Researcher: The target is a DNA-binding transcriptional regulator of the PadR family, from the Bacteroidota/Chlorobiota group, and the binder is a 70-residue minibinder.

Target sequence: MKRTAIGEFEEMVLLMVLILQDEAYMISLQNELLEKANRSITMGALHTTLSRLEKKGLLSSEMGEPTKERGGRRKRIYQVSAAGKSELNTIKEMRKSLWDQVPQFALKFG

Starting binder: DVEEERRRLLELLREFLREGGGPLAPEARAYIDLIEDDDDEDFERIVREFRNEELYEAVLRFERRRRRQQ

The predicted pose of the binder on its target:
């Protein structure tokens, strides 16, 4: 059976979609990944990741409302699904559990 | 003209895919989606990034070959 866990980059993309809320579209996601996570990614690679997350049911998308500034065109806006939020919580809780088990002396200098 | 360039690029990218697109087909599909969906400001940025891609060089070679055959 193939594992269904998401990778570190997929997790990061889901988090950026949550951070951006109703402004989560291709170019804003690309910018935020660079600015907030120091992750440079091409539009093609990001598009592939977004598509894969959508096929996994962790992400969804819809066309946003047109605005006069955009000449009446719509942008595809992404949202994290309930399953995506659950996956993120699972990862967060697993990491918290592991950090809680690290003895404090192990993090000391030396 | 932005609308004319948009239409020309979409037609060229779709034709590139019809001829197979090879290993660059997923990237070509991504740019078709981006070019179709975005407004004029986003289009300029999309095209600027597209021109820095390996795909762009492949599409240029495809276009030159097609024109010589016409």
């Amino acid at each position: 059976m193939k594992r269904t866990a998401i990778g570190e980059f997929e997790e990061m993309v889901l988090l950026m979609v949550l951070i951006l809320q109703d402004e989560a579209y291709m170019i804003s996601l690309q910018n935020e990944l660079l600015e907030k996570a120091n992750r440079s990614i091409t539009m093609g690679a990001l598009h592939t990741t977004l598509s894969r997350l959508e096929k996994k049911g962790l992400l969804s998308s819809e066309m946003g409302e047109p605005t006069k500034e955009r000449g009446g065109r719509r942008k595809r806006i992404y949202q994290v699904s309930a399953a995506g939020k659950s996956e993120l919580n699972t990862i967060k809780e697993m990491r918290k559990s592991l950090w809680d088990q690290v003895p404090q002396f192990a993090l000391k200098f030396g | 003209d932005v609308e004319e360039e948009r239409r020309r690029l979409l037609e060229l990218l779709r034709e590139f895919l019809r001829e197979g697109g090879g290993p660059l087909a997923p990237e070509a599909r991504a740019y078709i989606d981006l070019i179709e969906d975005d407004d004029d400001e986003d289009f300029e940025r999309i095209v600027r990034e597209f021109r820095n891609e390996e795909l762009y060089e492949a599409v240029l070679r495809f276009e030159r070959r097609r024109r010589r055959q016409q």

What does the site look like?

Modeller: The target's helices supply Met26, Ile27, Gln30, Asn31, Met43 and His47, among others, with Thr42 in a loop. There is also a basic stretch containing Arg70, Arg73, Arg74, Lys75 and Arg76. Every structure and binding effect here, however plausible, is computed rather than measured.

Researcher: The first trial makes A30I in the binder's second helix and D39A in the following loop. The starting design has no reliable pose, so neither old residue has known contacts. Is the pair deleterious?

Modeller: No, it is predicted to be about neutral. The pose remains uncertain, and the start stays the best design so far.

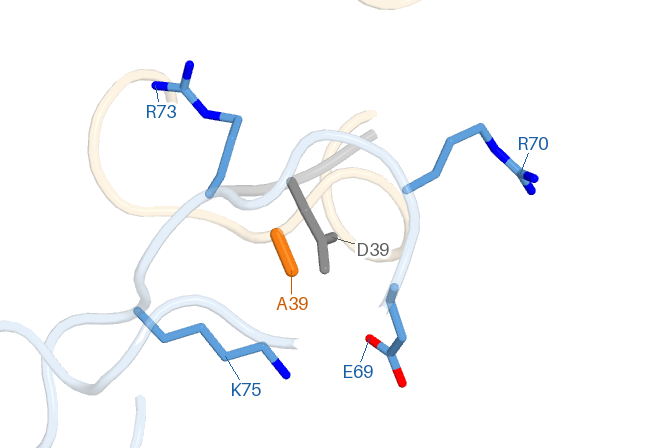
D39A near target Glu69, Arg70, Arg73 and Lys75, with the old side chain gray, the new one orange and target residues blue. These views use one predicted model apiece and draw its polar contacts as dashes; the text goes by what most predictions agree on, which may be fewer bonds.

Researcher: Explain briefly how Y31L and E36K in helix 2, with E53D in a loop, change binding.

Modeller: They erode predicted binding. The mutations remove an aromatic ring, reverse a charge and shorten an acid, but without a dependable pose I cannot say which matters.

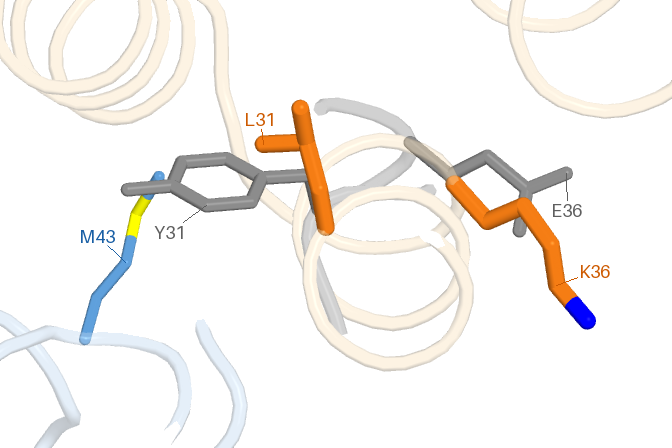
Y31L and E36K with target Met43.

Researcher: Is binding preserved with D33V and L34Q in helix 2, plus E53A?

Modeller: No, it is predicted to fall. Neighbouring positions trade polar and hydrophobic character, and no clear interface emerges to explain the loss.

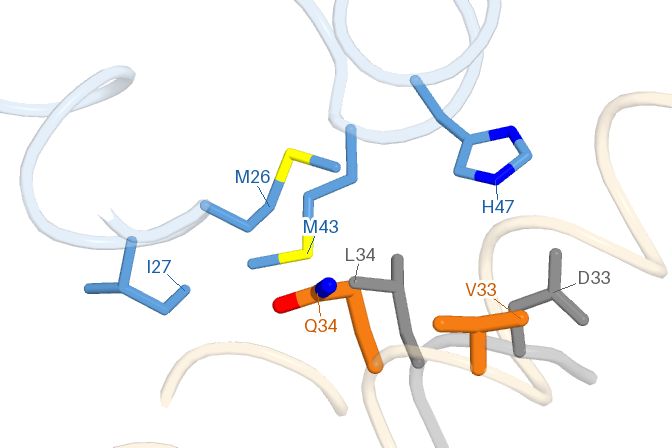
L34Q and D33V with target Met26, Ile27, Met43 and His47.

Researcher: Does binding survive R6E, A30S and E49K, one in each of the first three helices?

Modeller: No, it weakens in the prediction. Two charges are reversed at once and the placement is still unresolved, so the cause is open.

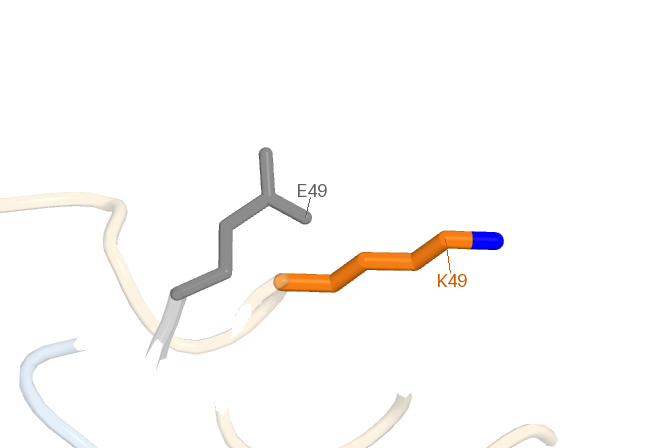
E49K, with the old binder laid onto the new pose and no target residue close enough to draw.

Researcher: Are E3S, A30I and R45I, in those same three helices, deleterious?

Modeller: Yes, they are predicted to be. Ile30 also appears in the neutral first trial, which may point to its companions, though there are no trustworthy contacts to confirm that.

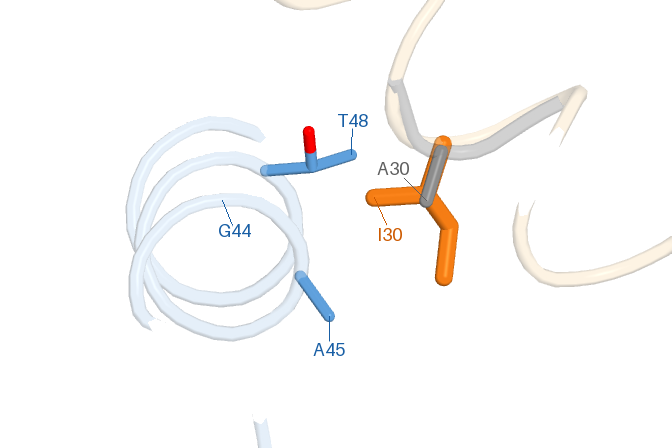
A30I near target Gly44, Ala45 and Thr48, with the old binder laid onto the new pose.

Researcher: How do D40A and E41D, at the start of helix 3, change binding?

Modeller: They leave predicted binding about as it is. Removing one acid and shortening another does not settle the pose, so neither is kept.

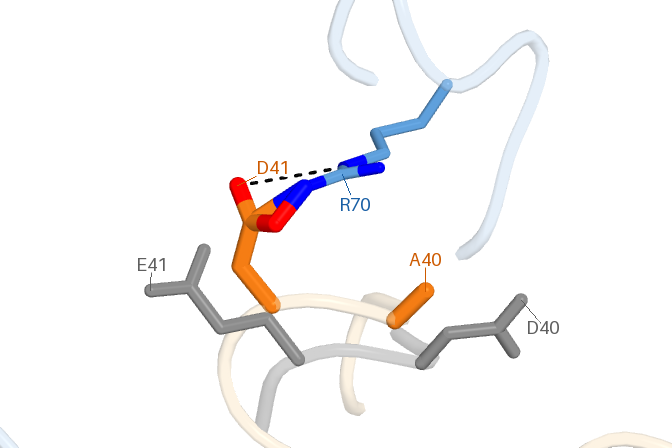
E41D and D40A with target Arg70.

Researcher: Is binding preserved with D42N in helix 3 and E53F in the loop beyond it?

Modeller: Yes, essentially preserved in the model. The binder sheds two negative charges yet still finds no definite position, and the start stands.

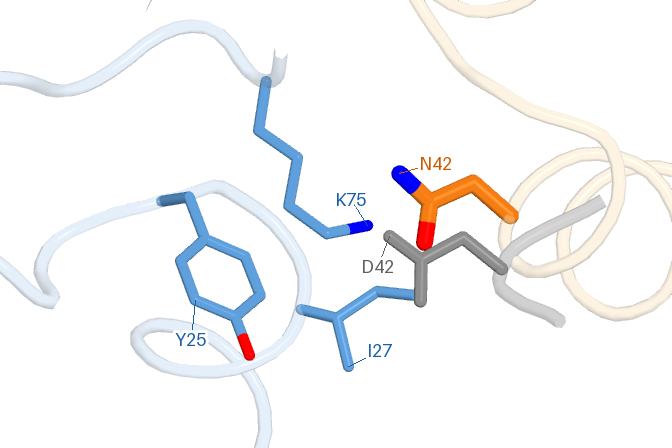
D42N with target Tyr25, Ile27 and Lys75.

Researcher: Does binding come through A30Q and R45I intact?

Modeller: No, it is expected to weaken, again with an uncertain pose. Both variants carrying R45I fare worse, which hints that the binder's Arg45 is useful, but neither isolates it.

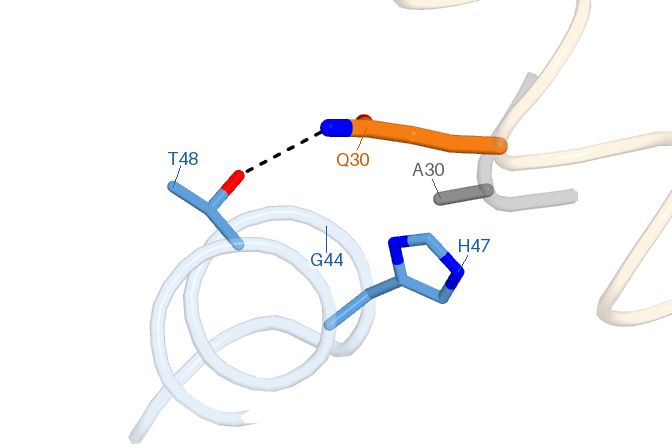
A30Q with target Gly44, His47 and Thr48.

Researcher: Are Y31V and D37S, both in helix 2, deleterious?

Modeller: Yes, by prediction, and no firm pose appears. As with Y31L, a smaller aliphatic residue replaces the ring in a variant that loses ground, although the other mutations could be responsible.

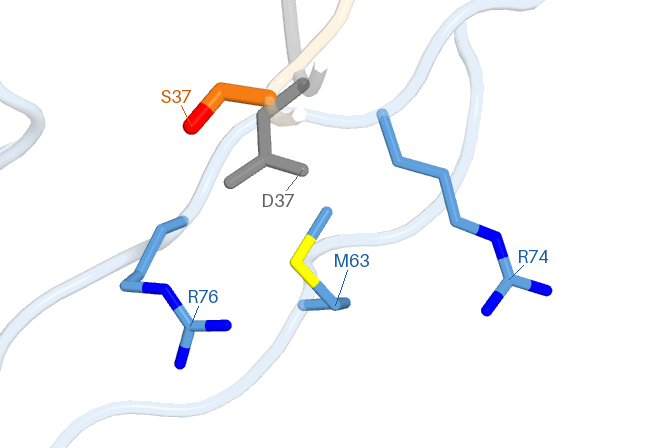
D37S with target Met63, Arg74 and Arg76.

Researcher: Explain how Y31W and L34I change binding. Both lie in helix 2, where the old residues have no defined partners.

Modeller: They boost predicted binding greatly, and this becomes the best design so far. A confident pose appears, with Trp31 against the target's Met43 and Ile34 against both Met43 and His47. A broad indole and a branched aliphatic chain probably make a snug hydrophobic surface for the flexible methionine. That would fit the poorer showing of Leu31, Val31 and Gln34, but the two mutations share the credit.

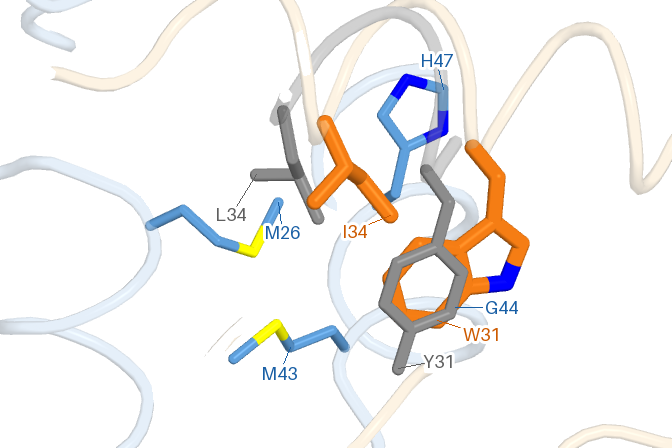
L34I and Y31W with target Met26, Met43, Gly44 and His47.

Researcher: On that design come E41D in helix 3 and R66H in helix 4, where neither old residue holds a steady target contact. Is binding preserved?

Modeller: Preserved and improved, according to the prediction, so both carry forward. Asp41 just grazes the target's Arg70, and His66 has no lasting contact. Elsewhere, the binder's Glu49 gains packing on Thr42 while its Arg45 loses Met43. The shorter acid may sit better beside the basic stretch, but these small shifts do not clearly explain the gain. E41D is also part of an earlier neutral pair, when the binder has no settled pose.

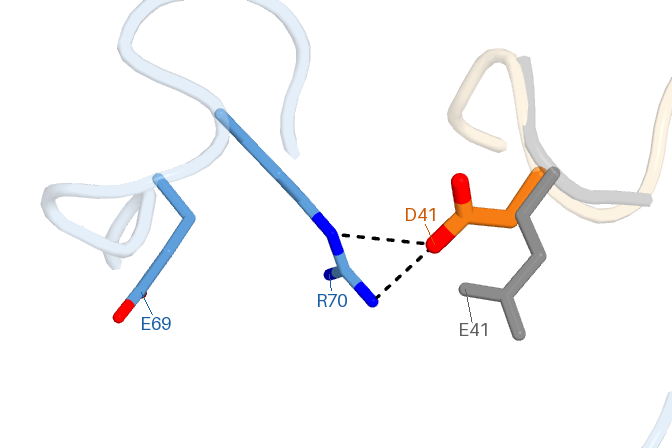
E41D with target Glu69 and Arg70.

Researcher: Next are E36Q and E49R. The binder's Glu36 makes a backbone hydrogen bond to Arg73. Its Glu49, in helix 3, hydrogen-bonds to the target's Gln30 and the Met43 backbone, and lies against Thr42 and Met43. Does binding survive intact?

Modeller: No, predicted binding weakens sharply and the pose is no longer reliable. A carboxylate accepts hydrogen bonds, whereas arginine is a longer, positive donor, so it probably cannot take over Glu49's role. E36Q may contribute too.

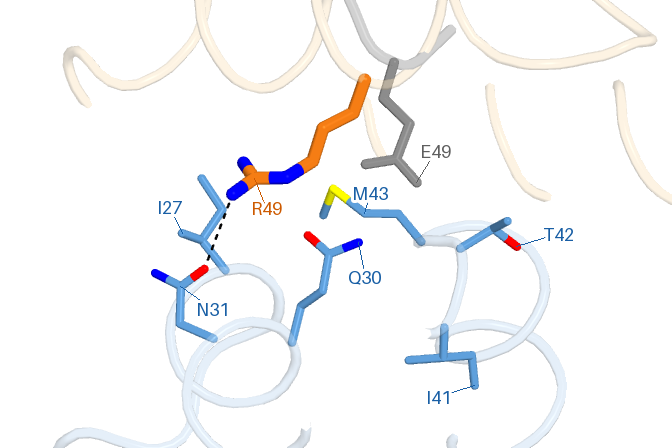
E49R with target Ile27, Gln30, Asn31, Ile41, Thr42 and Met43.

Researcher: Is E49R deleterious when paired with I46F instead? Glu49 starts with the same contacts, and Ile46, a turn earlier, rests on the target's Met43.

Modeller: Yes, severely so in the prediction, and the pose again becomes uncertain. Phenylalanine might crowd Met43, but the shared E49R is the simpler suspect. It is never tested alone, though every variant with a positive residue at 49 fares worse.

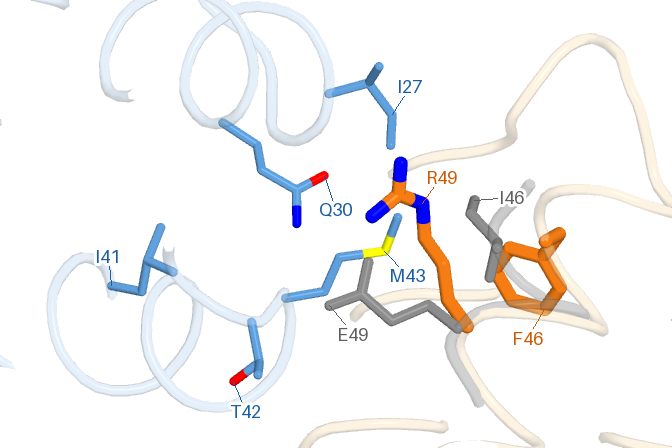
E49R and I46F, laid onto the earlier design's pose, with target Ile27, Gln30, Ile41, Thr42 and Met43.

Researcher: How do A30I, D38S and D39A change binding? The binder's Ala30 touches His47. In the loop, Asp38 has a backbone hydrogen bond to Arg73, while Asp39 forms salt bridges with Arg70 and Lys75 and leans on Arg73 and Lys75.

Modeller: They boost predicted binding, and all three join the best design so far. Ile30 still meets His47, Ser38 only brushes Arg73, and Ala39 keeps the packing on Lys75. The binder's Asp41 picks up a salt bridge to Lys75, while Asp37 loses its backbone bond with Arg76 and Glu49 loses Thr42.

Isoleucine may cover the histidine better, and thinning a crowded run of acids may let Asp41 take over at Lys75. A30I with D39A is neutral in the first trial, so the difference could come from D38S or from having an established interface to refine.

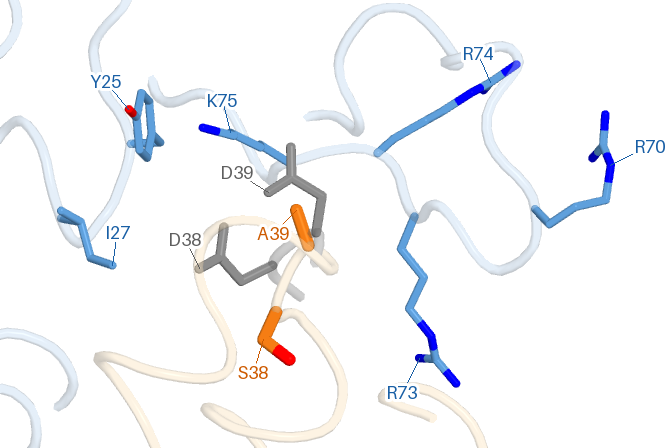
D39A and D38S with target Tyr25, Ile27, Arg70, Arg73, Arg74 and Lys75.

Researcher: Is binding preserved with E5R and D33S? Glu5 in helix 1 has no stable target contact, and Asp33 in helix 2 sits against His47.

Modeller: Preserved and improved in the model, so both are kept. Ser33 retains the packing and adds a hydrogen bond to His47, while Arg5 finds no steady partner. The binder's Asp37 regains its backbone bond with Arg76, Ala39 contacts Arg73, and Asp40 contacts Arg70. A small hydroxyl probably suits the histidine, offering a bond that the earlier Val33 cannot, although a contribution from E5R is possible.

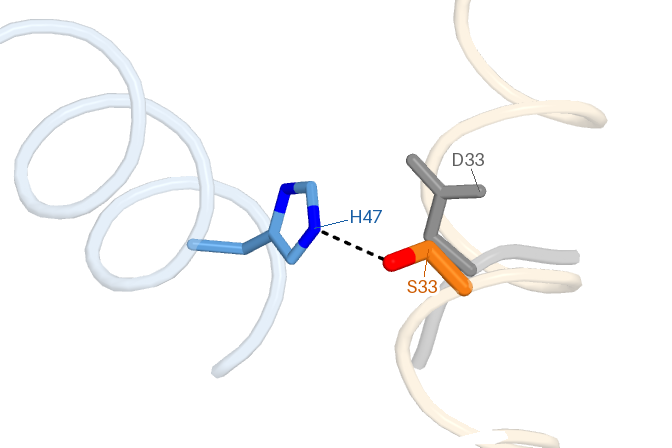
D33S with target His47.

Researcher: Does binding survive F43Y and I46V in helix 3? The binder's Phe43 has no persistent target contact, and Ile46 lies against the target's Met43.

Modeller: No, it is predicted to weaken greatly. Val46 still reaches Met43, and Tyr43 has no steady target partner. The losses are elsewhere: Asp37's backbone bond with Arg76, Asp40's packing on Arg70 and Asp41's salt bridge with Lys75. An added hydroxyl or a missing methyl group may disturb the binder's own packing and shift that segment, but the contacts cannot tell us which.

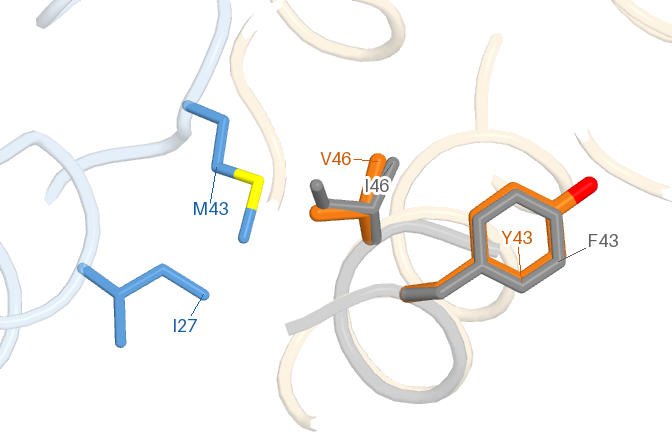
I46V and F43Y with target Ile27 and Met43.

Researcher: Are S38A and D41E deleterious? Ser38 now makes a backbone hydrogen bond to Arg73, and Asp41 rests on Arg70 while pairing with Lys75.

Modeller: Yes, predicted binding drops. Ala38 only skims Arg73 and Arg74, and Glu41 keeps the salt bridge but leaves Arg70. The binder also loses packing of Ala39 on Arg73, Asp40 on Arg70 and Arg45 on Met43. Serine and the shorter acid probably help the loop fit closely, which agrees with the earlier gain involving E41D, though the two effects are not separated.

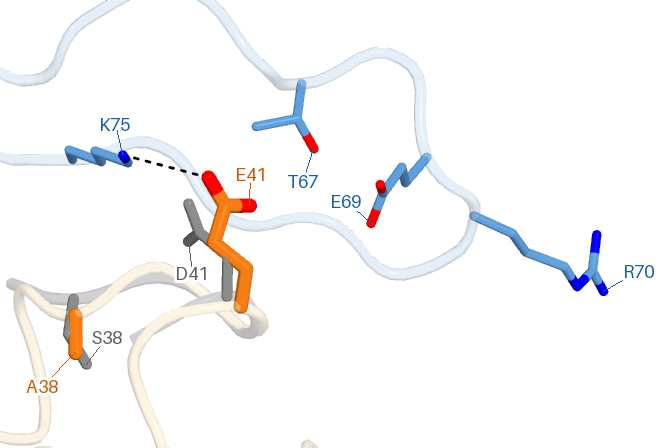
D41E and S38A with target Thr67, Glu69, Arg70 and Lys75.

Researcher: Which design is best overall?

Modeller: The one reached with E5R and D33S, which also carries A30I, Y31W, L34I, D38S, D39A, E41D and R66H. It is predicted to bind far better than the start, with a confident interface.

Final binder: DVEERRRRLLELLREFLREGGGPLAPEARIWISIIEDSADDDFERIVREFRNEELYEAVLRFERRHRRQQ

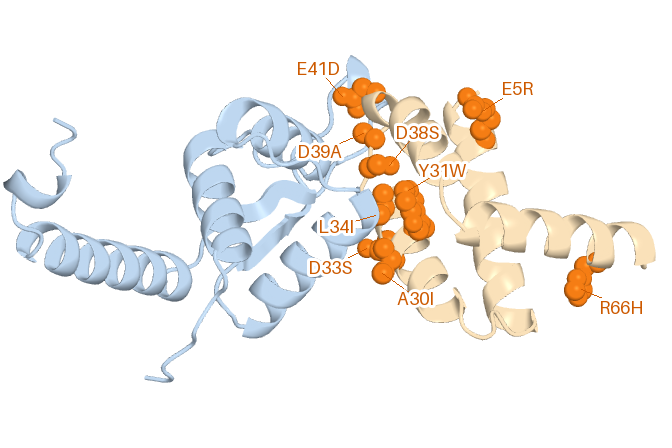
The whole final complex, with the target pale blue, the binder pale orange and side chains that differ from the start as orange spheres.

Researcher: What does this target want from a binder?

Modeller: The predictions favor a hydrophobic patch of binder Trp31, Ile34 and Ile46 around the target's Met43, with Ile30, Ile34 and a small, hydrogen-bonding Ser33 at His47. In helix 3, they favor an acceptor, Glu49, for the target's Gln30 and Met43 backbone, and Arg45 lying on Ile27 and Met43 while bonding to Gln30 and Asn31.

Along the basic stretch, they favor well-placed acids over sheer negative charge. The binder's Asp37 pairs with Arg76, and Asp41 and Asp42 with Lys75. Small residues at 38 and 39 accompany a close fit, with backbone hydrogen bonds from Glu36 and Ser38 to Arg73, Asp37 to Arg76, and Asp40 to Arg70. The binder's Arg6 lies near the like-charged Arg73, a possible weak spot.

Bearing in mind that the mutations come in groups, the predictions argue against a positive residue at 49, a smaller aliphatic one at 31, lengthening Asp41 while removing the Ser38 hydroxyl, and disturbing the binder's Phe43 and Ile46.